Researcher: The target is an alpha/beta fold hydrolase from Acetobacteraceae: MILPWPLPHWGCIIGHSDGGIVALRLAAARVIQPEFVITAGAHWVLQENDPARQIYQTINLEKWRVMFGNQISVYNAENPEPDFGKLFTAATHMWLGCDEDAYPGASVKNIQCPLLVVHGDDDMLVSRQQGFELTEQVKGARLLNLPFAKHTLLEDMPERVFPFLQDFMKRITA

The starting design is a 68-residue minibinder: VSEARRESSERFLELLLATLAEIRMDPDRVLLPYSSDESGFLGGLSAREIREIARARGFNPTVVETAA

Structure prediction before any mutation:
């Protein structure tokens, strides 16, 4: 698949759970080129029998259209031959048409920006192995693993999580 | 459901935006794919509320609600 040139430059993507999966897919597919990504509680690959698989397959094209609302204007203004339809078609062909799985899988190796992987040991939906293996697949990725943290760690302990996120963001932009 | 959850989400968003400003992140190029249910990031806030809070801090993020 050929993505339109120039690819949109993007500042950052910060997502949790299925929003974290979206973040990984966008960075892995090179649809946008973020300066960094923070993902929390997200699968990067899903075993065939994982019960979470059906939950995450509900991400759809209309939500993608809403997601790109402001960026359509920026893309059109900055691209000498703007064609958001081609950009969107290329991204969806790569994301939806060639990959029946909602997860990026091995394509995470294509991520070239700094990545912080956040995971809680008591997450009953996303295993600790998922966070660890994702961190190993992406060169230079950092892991924040919190003992006792559940899937809802951002809700349950935001003040424990945020100092590490802040440190990450400041270090990679220093 | 929980007012404490909403307050925690608002506080986290405020801290995030302050940090993004400190590192001079382009205010128009922040992407927040989130879930509005109480189990997810920024739970208890609607996409409109997230955008309003961000705009008050000079940011115009792309906010995409994902399925719960």
């Amino acid at each position: 698949m050929i993505l339109p040139w120039p690819l949109p430059h993007w500042g950052c993507i910060i997502g949790h759970s299925d929003g974290g999966i979206v973040a990984l897919r966008l960075a892995a597919a090179r649809v946008i080129q973020p300066e960094f990504v923070i993902t929390a509680g997200a699968h990067w690959v899903l075993q065939e029998n994982d019960p979470a698989r059906q939950i995450y397959q509900t991400i759809n094209l209309e939500k993608w259209r809403v997601m790109f609302g402001n960026q359509i204007s920026v893309y059109n203004a900055e691209n000498p031959e703007p064609d958001f339809g081609k950009l969107f078609t290329a991204a969806t062909h790569m994301w939806l048409g060639c990959d029946e799985d909602a997860y990026p899988g091995a394509s995470v190796k294509n991520i070239q920006c700094p990545l912080l992987v956040v995971h809680g040991d008591d997450d009953m939906l996303v295993s600790r192995q998922q966070g660890f293996e994702l961190t190993e697949q992406v060169k230079g990725a950092r892991l924040l693993n919190l003992p006792f943290a559940k899937h809802t760690l951002l809700e349950d302990m935001p003040e424990r999580v945020f100092p590490f996120l802040q440190d990450f963001m400041k270090r990679i932009t220093a | 459901v929980s007012e404490a959850r909403r307050e925690s989400s608002e506080r986290f968003l405020e801290l995030l935006l302050a940090t993004l400003a400190e590192i001079r992140m382009d205010p128009d190029r922040v992407l927040l794919p989130y879930s509005s249910d109480e189990s997810g990031f920024l739970g208890g806030l609607s996409a409109r509320e997230i955008r309003e809070i961000a705009r008050a801090r000079g940011f115009n993020p792309t906010v995409v609600e994902t399925a719960a």

How does it sit?

Modeller: All structures and outcomes here are computed, so every binding effect is a prediction rather than a measurement. The binder's first helix lays F12, L15, L16, T19 and I23 along a largely hydrophobic target surface around F162 and M169. Binder R5, R11 and E22 form salt bridges with target E155, E159 and K170, respectively. Alongside, binder R29 and L31 hydrogen-bond backbone to backbone with target G11, C12 and I14.

Researcher: Binder E22 pairs with target K170. Is binding diminished in the E22W variant?

Modeller: Yes, predicted binding is diminished. Tryptophan still touches K170, but the salt bridge disappears and the pose shifts. An aromatic ring apparently cannot replace that charge pairing.

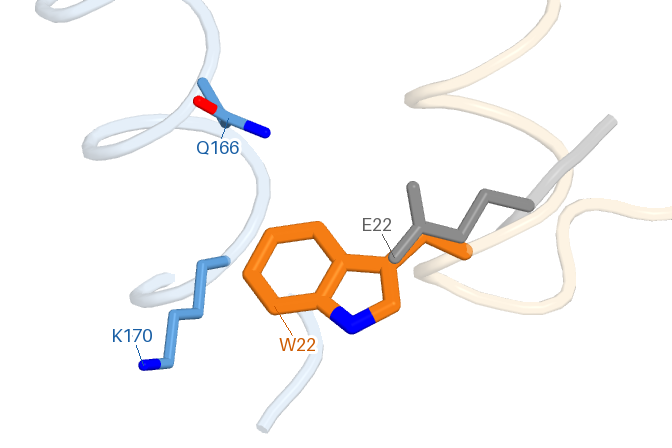
E22W beside target Q166 and K170, with the old side chain gray, the new one orange and target residues blue. Dashes in these pictures mark polar contacts in a single prediction; a bond that most other predictions lack is treated as absent in the text.

Researcher: Binder P33 touches target I13, G19 and V22, while F41 meets target I14, H16 and L154. What does P33A/F41L do to the strength of the complex?

Modeller: It is predicted to strengthen it, and becomes the running best. A33 forms backbone hydrogen bonds with target I14 and H16, while L41 retains H16 and L154. Alanine has the backbone NH that proline lacks, which plausibly extends the strand pairing, though neither edit is tested alone.

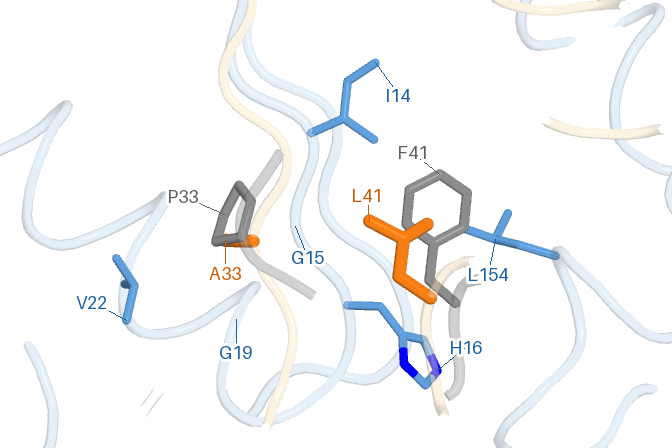
P33A/F41L near target I14, H16, G19 and L154.

Researcher: Binder R29 rests against target W10, and S35 has no lasting contact. Can R29Y/S35A be regarded as beneficial for engagement?

Modeller: No, it is modelled as detrimental. Y29 keeps the backbone bonds and adds target Q71 and V74, while A35 grazes target H16. These contacts do not explain the decline.

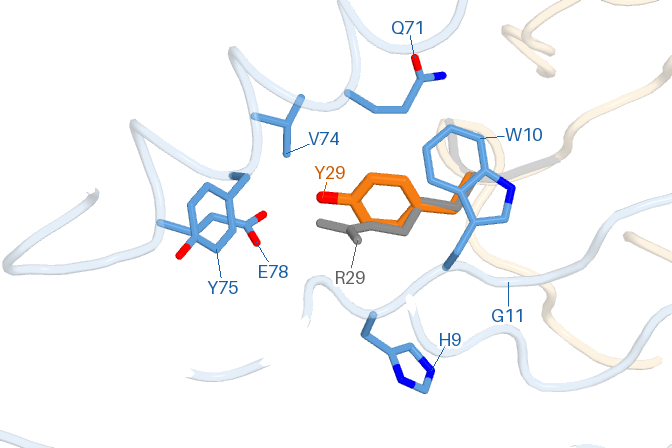
R29Y near target W10, Q71 and V74.

Researcher: Binder I23 lies against target K170 and T173. Would I23M make the binder better?

Modeller: Probably not; the prediction looks worse. Methionine trades target K170 for M169, and binder E22 also stops nestling against K170. The stiffer, branched isoleucine may seat this end of the helix better.

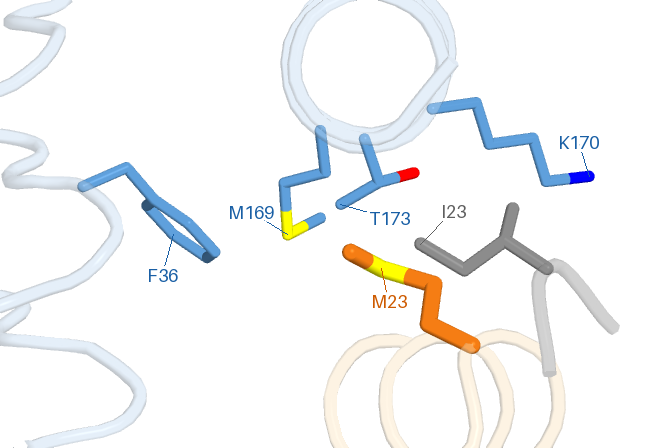
I23M among target M169, K170 and T173.

Researcher: Binder L16 contacts target I14, F162 and M169; A68 has no regular partner. How does L16G/A68V bind compared with the running best?

Modeller: It is expected to bind more weakly. G16 only brushes target F162, and V68 makes glancing contacts around target D18. Glycine probably leaves a hydrophobic gap and loosens the helix, although the edits' effects are not separated.

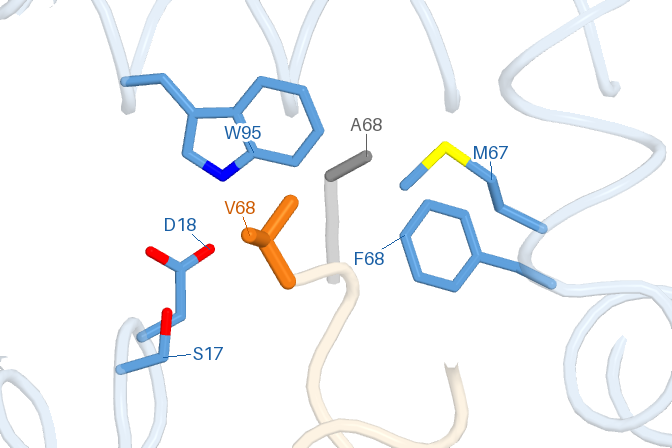
A68V near target S17, D18, F68 and W95.

Researcher: Binder R29 and L31 both touch target W10, L31 also meets target I13, and G43 bonds through its backbone to target E155. Is binding diminished in R29W/L31H/G43K?

Modeller: Yes, greatly, in the prediction. The pose shifts, W29 loses the backbone bond to target G11, and H31 leaves W10, although K43 adds target T152. Polar histidine may suit leucine's hydrophobic site poorly, but any of the edits could contribute.

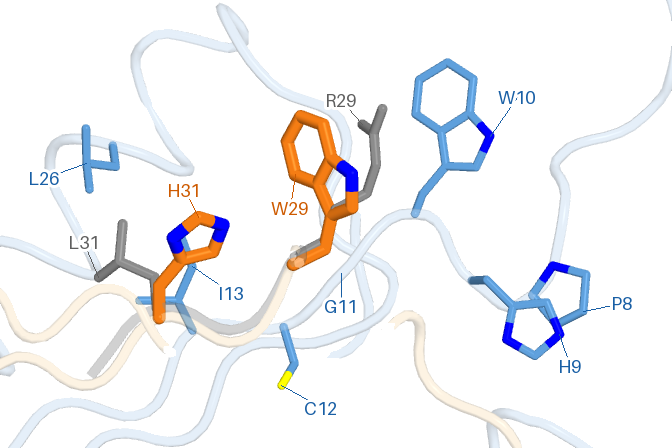
L31H and R29W beside target W10, G11, C12 and I13.

Researcher: Binder L20 and V30 both touch target C12. What does L20F/V30I do to the complex's strength?

Modeller: Nothing notable is predicted, so it is not kept. Both retain C12 and F20 reaches target I14, while binder L41 loses target H16. There seems to be room for larger hydrophobic groups, without reward.

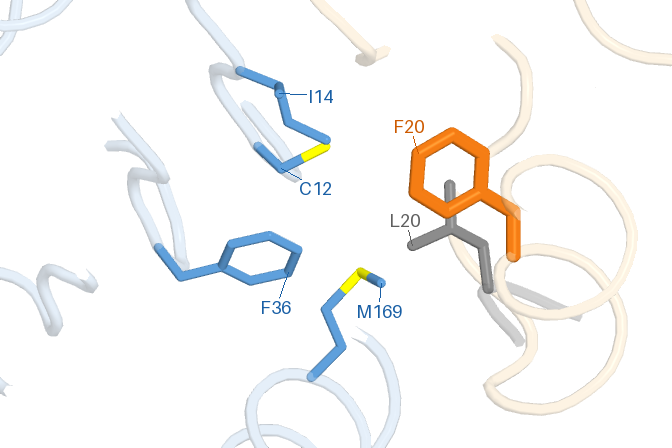
L20F near target C12 and I14.

Researcher: Binder T19 touches target F162 and M169 and hydrogen-bonds to Q166. Binder I23 meets target K170 and T173, and G44 skims target E155. Is T19N/I23G/G44N beneficial?

Modeller: No, it is predicted to be severely detrimental. N19 keeps only F162, G23 has no persistent contact, and N44 still just skims E155. Together the helix edits probably release the grip around target M169.

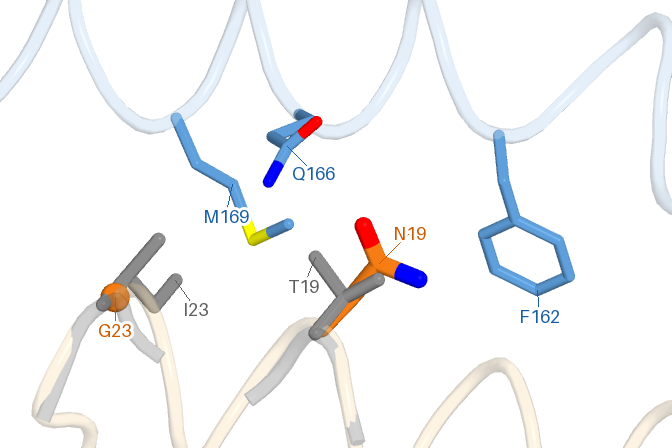
T19N and I23G opposite target F162, Q166 and M169.

Researcher: Binder Y34 only grazes target H16 and G19. Would Y34H make the binder better?

Modeller: Probably not; predicted binding looks unchanged, and tyrosine stays. Histidine makes no sustained contact, suggesting that this side chain contributes little.

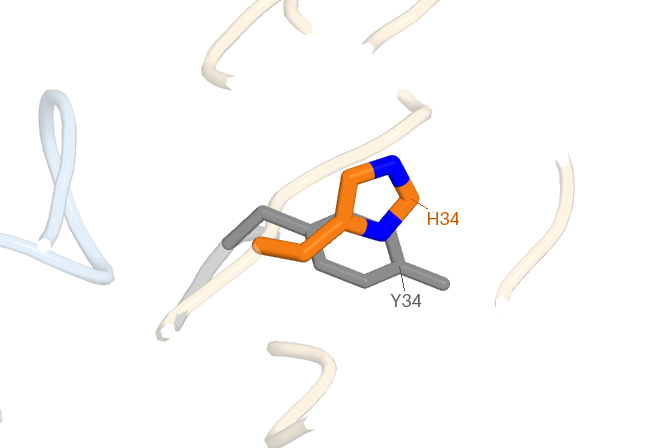
Y34H, with no target residue close enough to be drawn.

Researcher: Binder D37 has no stable contact, while S39 and L42 brush target T152 and E155, respectively. Describe how D37T/S39Y/L42N binds compared with the running best.

Modeller: It is computed to bind about equally and is not carried forward. T37 reaches target W64 and L87, Y39 meets target Q71, and N42 remains marginal. Binder L41 loses target H16, perhaps offsetting those gains.

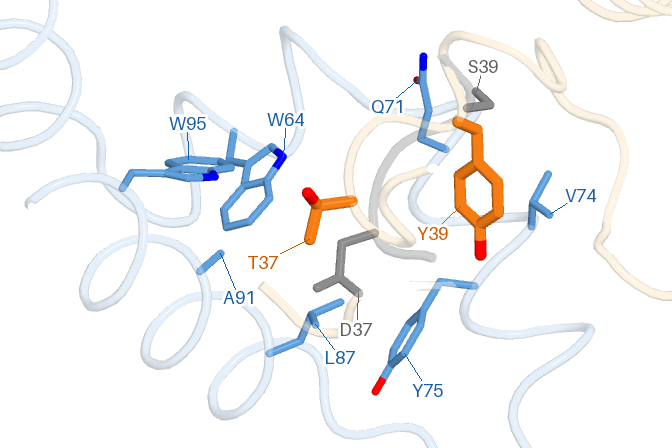
D37T and S39Y near target W64, Q71 and L87.

Researcher: Binder R29 sits on target W10, and L41 on target H16 and L154. Is binding diminished in R29Q/L41V?

Modeller: No, predicted binding is about the same, and the running best stands. Q29 preserves W10 and the backbone pairing and adds target H9. V41 keeps both neighbours but loses the hydrogen bond to H16. Arginine's charge appears dispensable here.

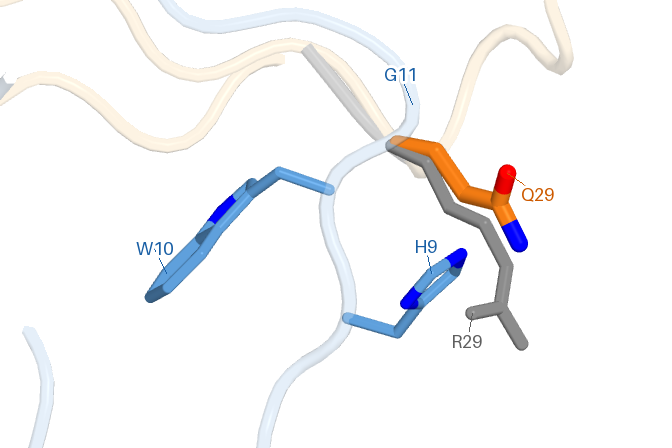
R29Q beside target H9, W10 and G11.

Researcher: Binder R5 forms a salt bridge with target E155, while binder V63 and V64 lack consistent contacts. What does R5E/V63I/V64I do to the complex's strength?

Modeller: It strengthens the modelled complex and becomes the running best. E5 gives up the salt bridge, I63 grazes target Q71, and I64 settles against target M67. Binder E38 also gains a hydrogen bond to target H151. Added hydrophobic contact may help, but no single edit can take the credit.

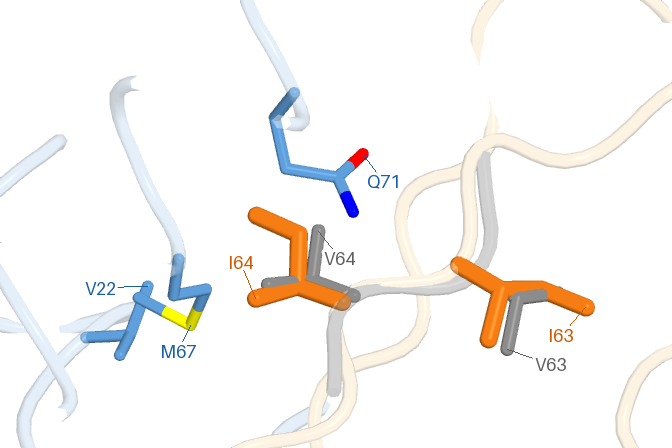
V64I and V63I near target V22, M67 and Q71.

Researcher: Binder S39 now lightly touches target H16, T152 and E155. Can S39K be regarded as beneficial?

Modeller: Yes, it is predicted to be beneficial, and is carried forward. Lysine only brushes T152 and E155, so direct contacts explain little. Longer-range attraction to the acidic E155 is a plausible reason.

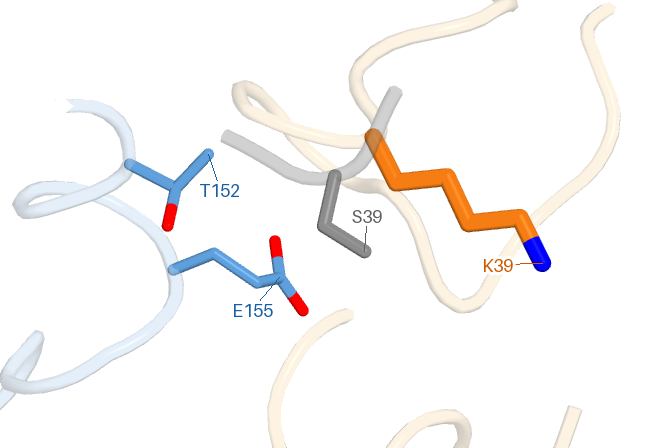
S39K near target T152 and E155.

Researcher: Binder L31 lies against target I13 and F88, and L32 against target I14. Would L31G/L32S make the binder better?

Modeller: Probably not; it looks far worse in the prediction. No reliable bound arrangement emerges, so new contacts cannot be assigned. Removing both leucines probably strips hydrophobic support from the pairing strand and makes it more flexible.

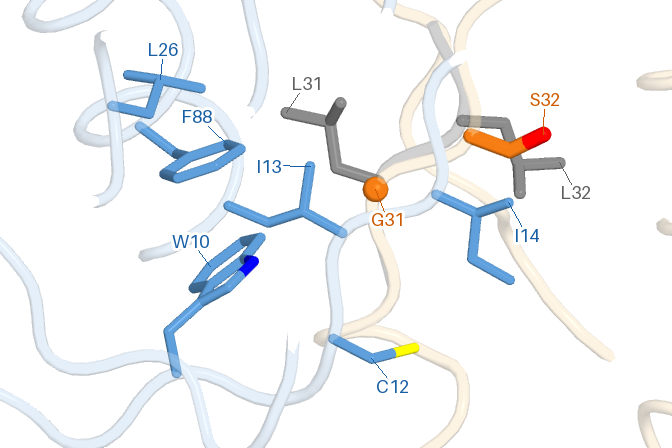
L31G/L32S laid onto the earlier pose, near target I13, I14 and F88.

Researcher: Binder L16 touches target I14 and M169, and L31 touches target I13 and F88. How does L16A/L31Y compare with the running best?

Modeller: It is expected to bind far more weakly. A16 scarcely reaches target F162, while Y31 keeps its backbone bonds but exchanges target F88 for target I32. Alanine may underfill its site, as glycine seemed to, and tyrosine may fit awkwardly.

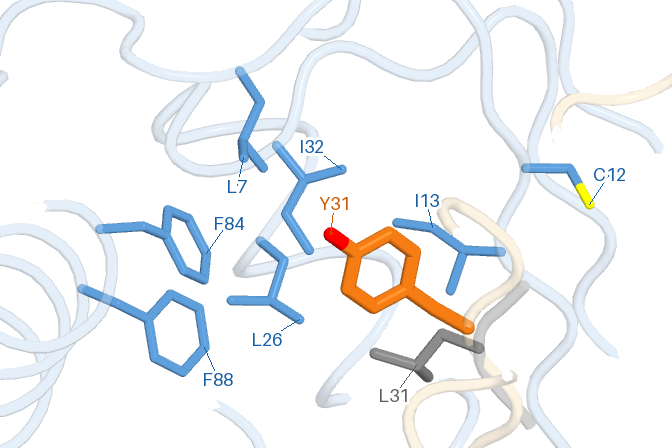
L31Y among target I13, I32 and F88.

Researcher: Binder I23 contacts target M169, K170 and T173, and K39 grazes target T152 and E155. Is binding diminished in I23L/K39D?

Modeller: Yes, predicted binding falls sharply. L23 loses T173, and D39 puts a negative charge near E155. Repulsion would agree with the S39K result, and a poorer fit with I23M, so both edits may matter.

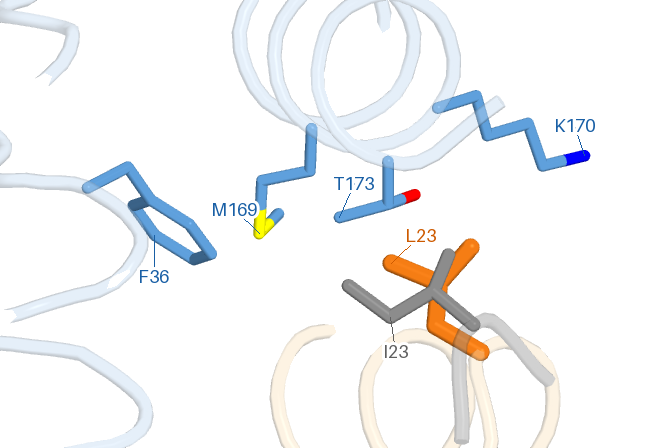
I23L beside target M169, K170 and T173.

Researcher: Binder R29 touches target W10 and F84 and bonds to the target backbone at H9, G11 and C12. Binder L31 meets target I13 and F88. What does R29V/L31A do to the complex's strength?

Modeller: It is predicted to weaken it. V29 loses F84 and the bonds to H9 and G11, while A31 keeps its backbone pairing but loses F88. The shorter side chains probably cover this surface less well.

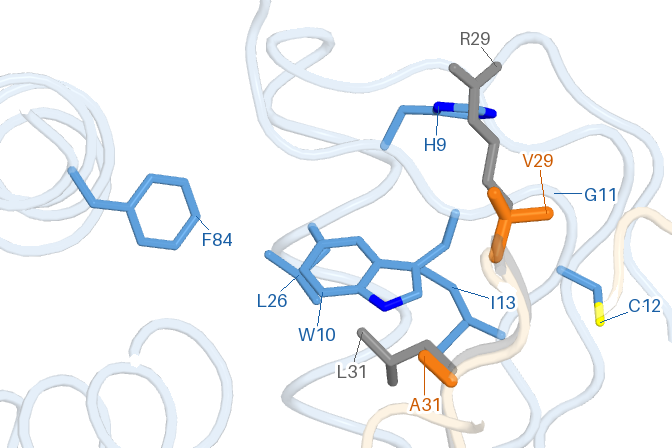
R29V/L31A near target H9, W10, I13 and F84.

Researcher: Which design is best overall?

Modeller: The one carrying R5E/P33A/S39K/F41L/V63I/V64I, predicted to bind far better than the start, with a confidently modelled interface: VSEAERESSERFLELLLATLAEIRMDPDRVLLAYSSDEKGLLGGLSAREIREIARARGFNPTIIETAA

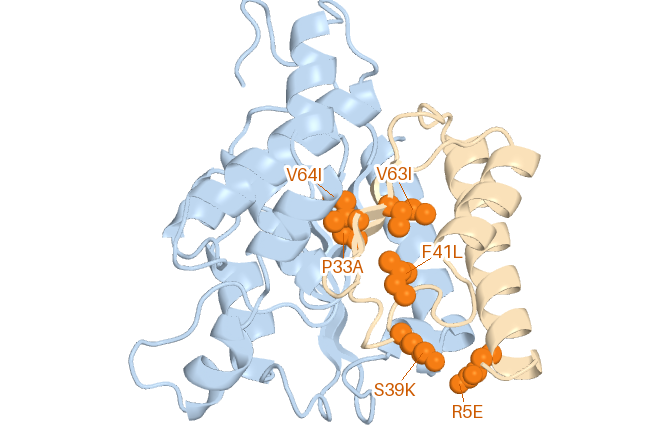
The final complex, with the target pale blue, the binder pale orange and side chains that differ from the start as orange spheres.

Researcher: What does this target want from a binder?

Modeller: The predictions favor a strand paired with the target backbone from G11 to H16, beside a helix covering target F162 and M169. On the binder's strand, they favor leucines at 31 and 32 and an available backbone NH at 33, preceded by a long polar side chain at 29. On its helix, hydrophobic F12, L15, L16 and branched I23 carry the interface, with T19 hydrogen-bonding to target Q166 and acidic E22 pairing with target K170. Lysine is favored at binder 39, near target E155, and isoleucine at binder 64 may help, ending up against target F68.

Much of this rests on combined edits, but the predictions argue against shrinking binder 16, 23 or 31, reshaping I23, putting polar rings at 31, replacing E22 with a bulky neutral residue, or placing an acid at 39.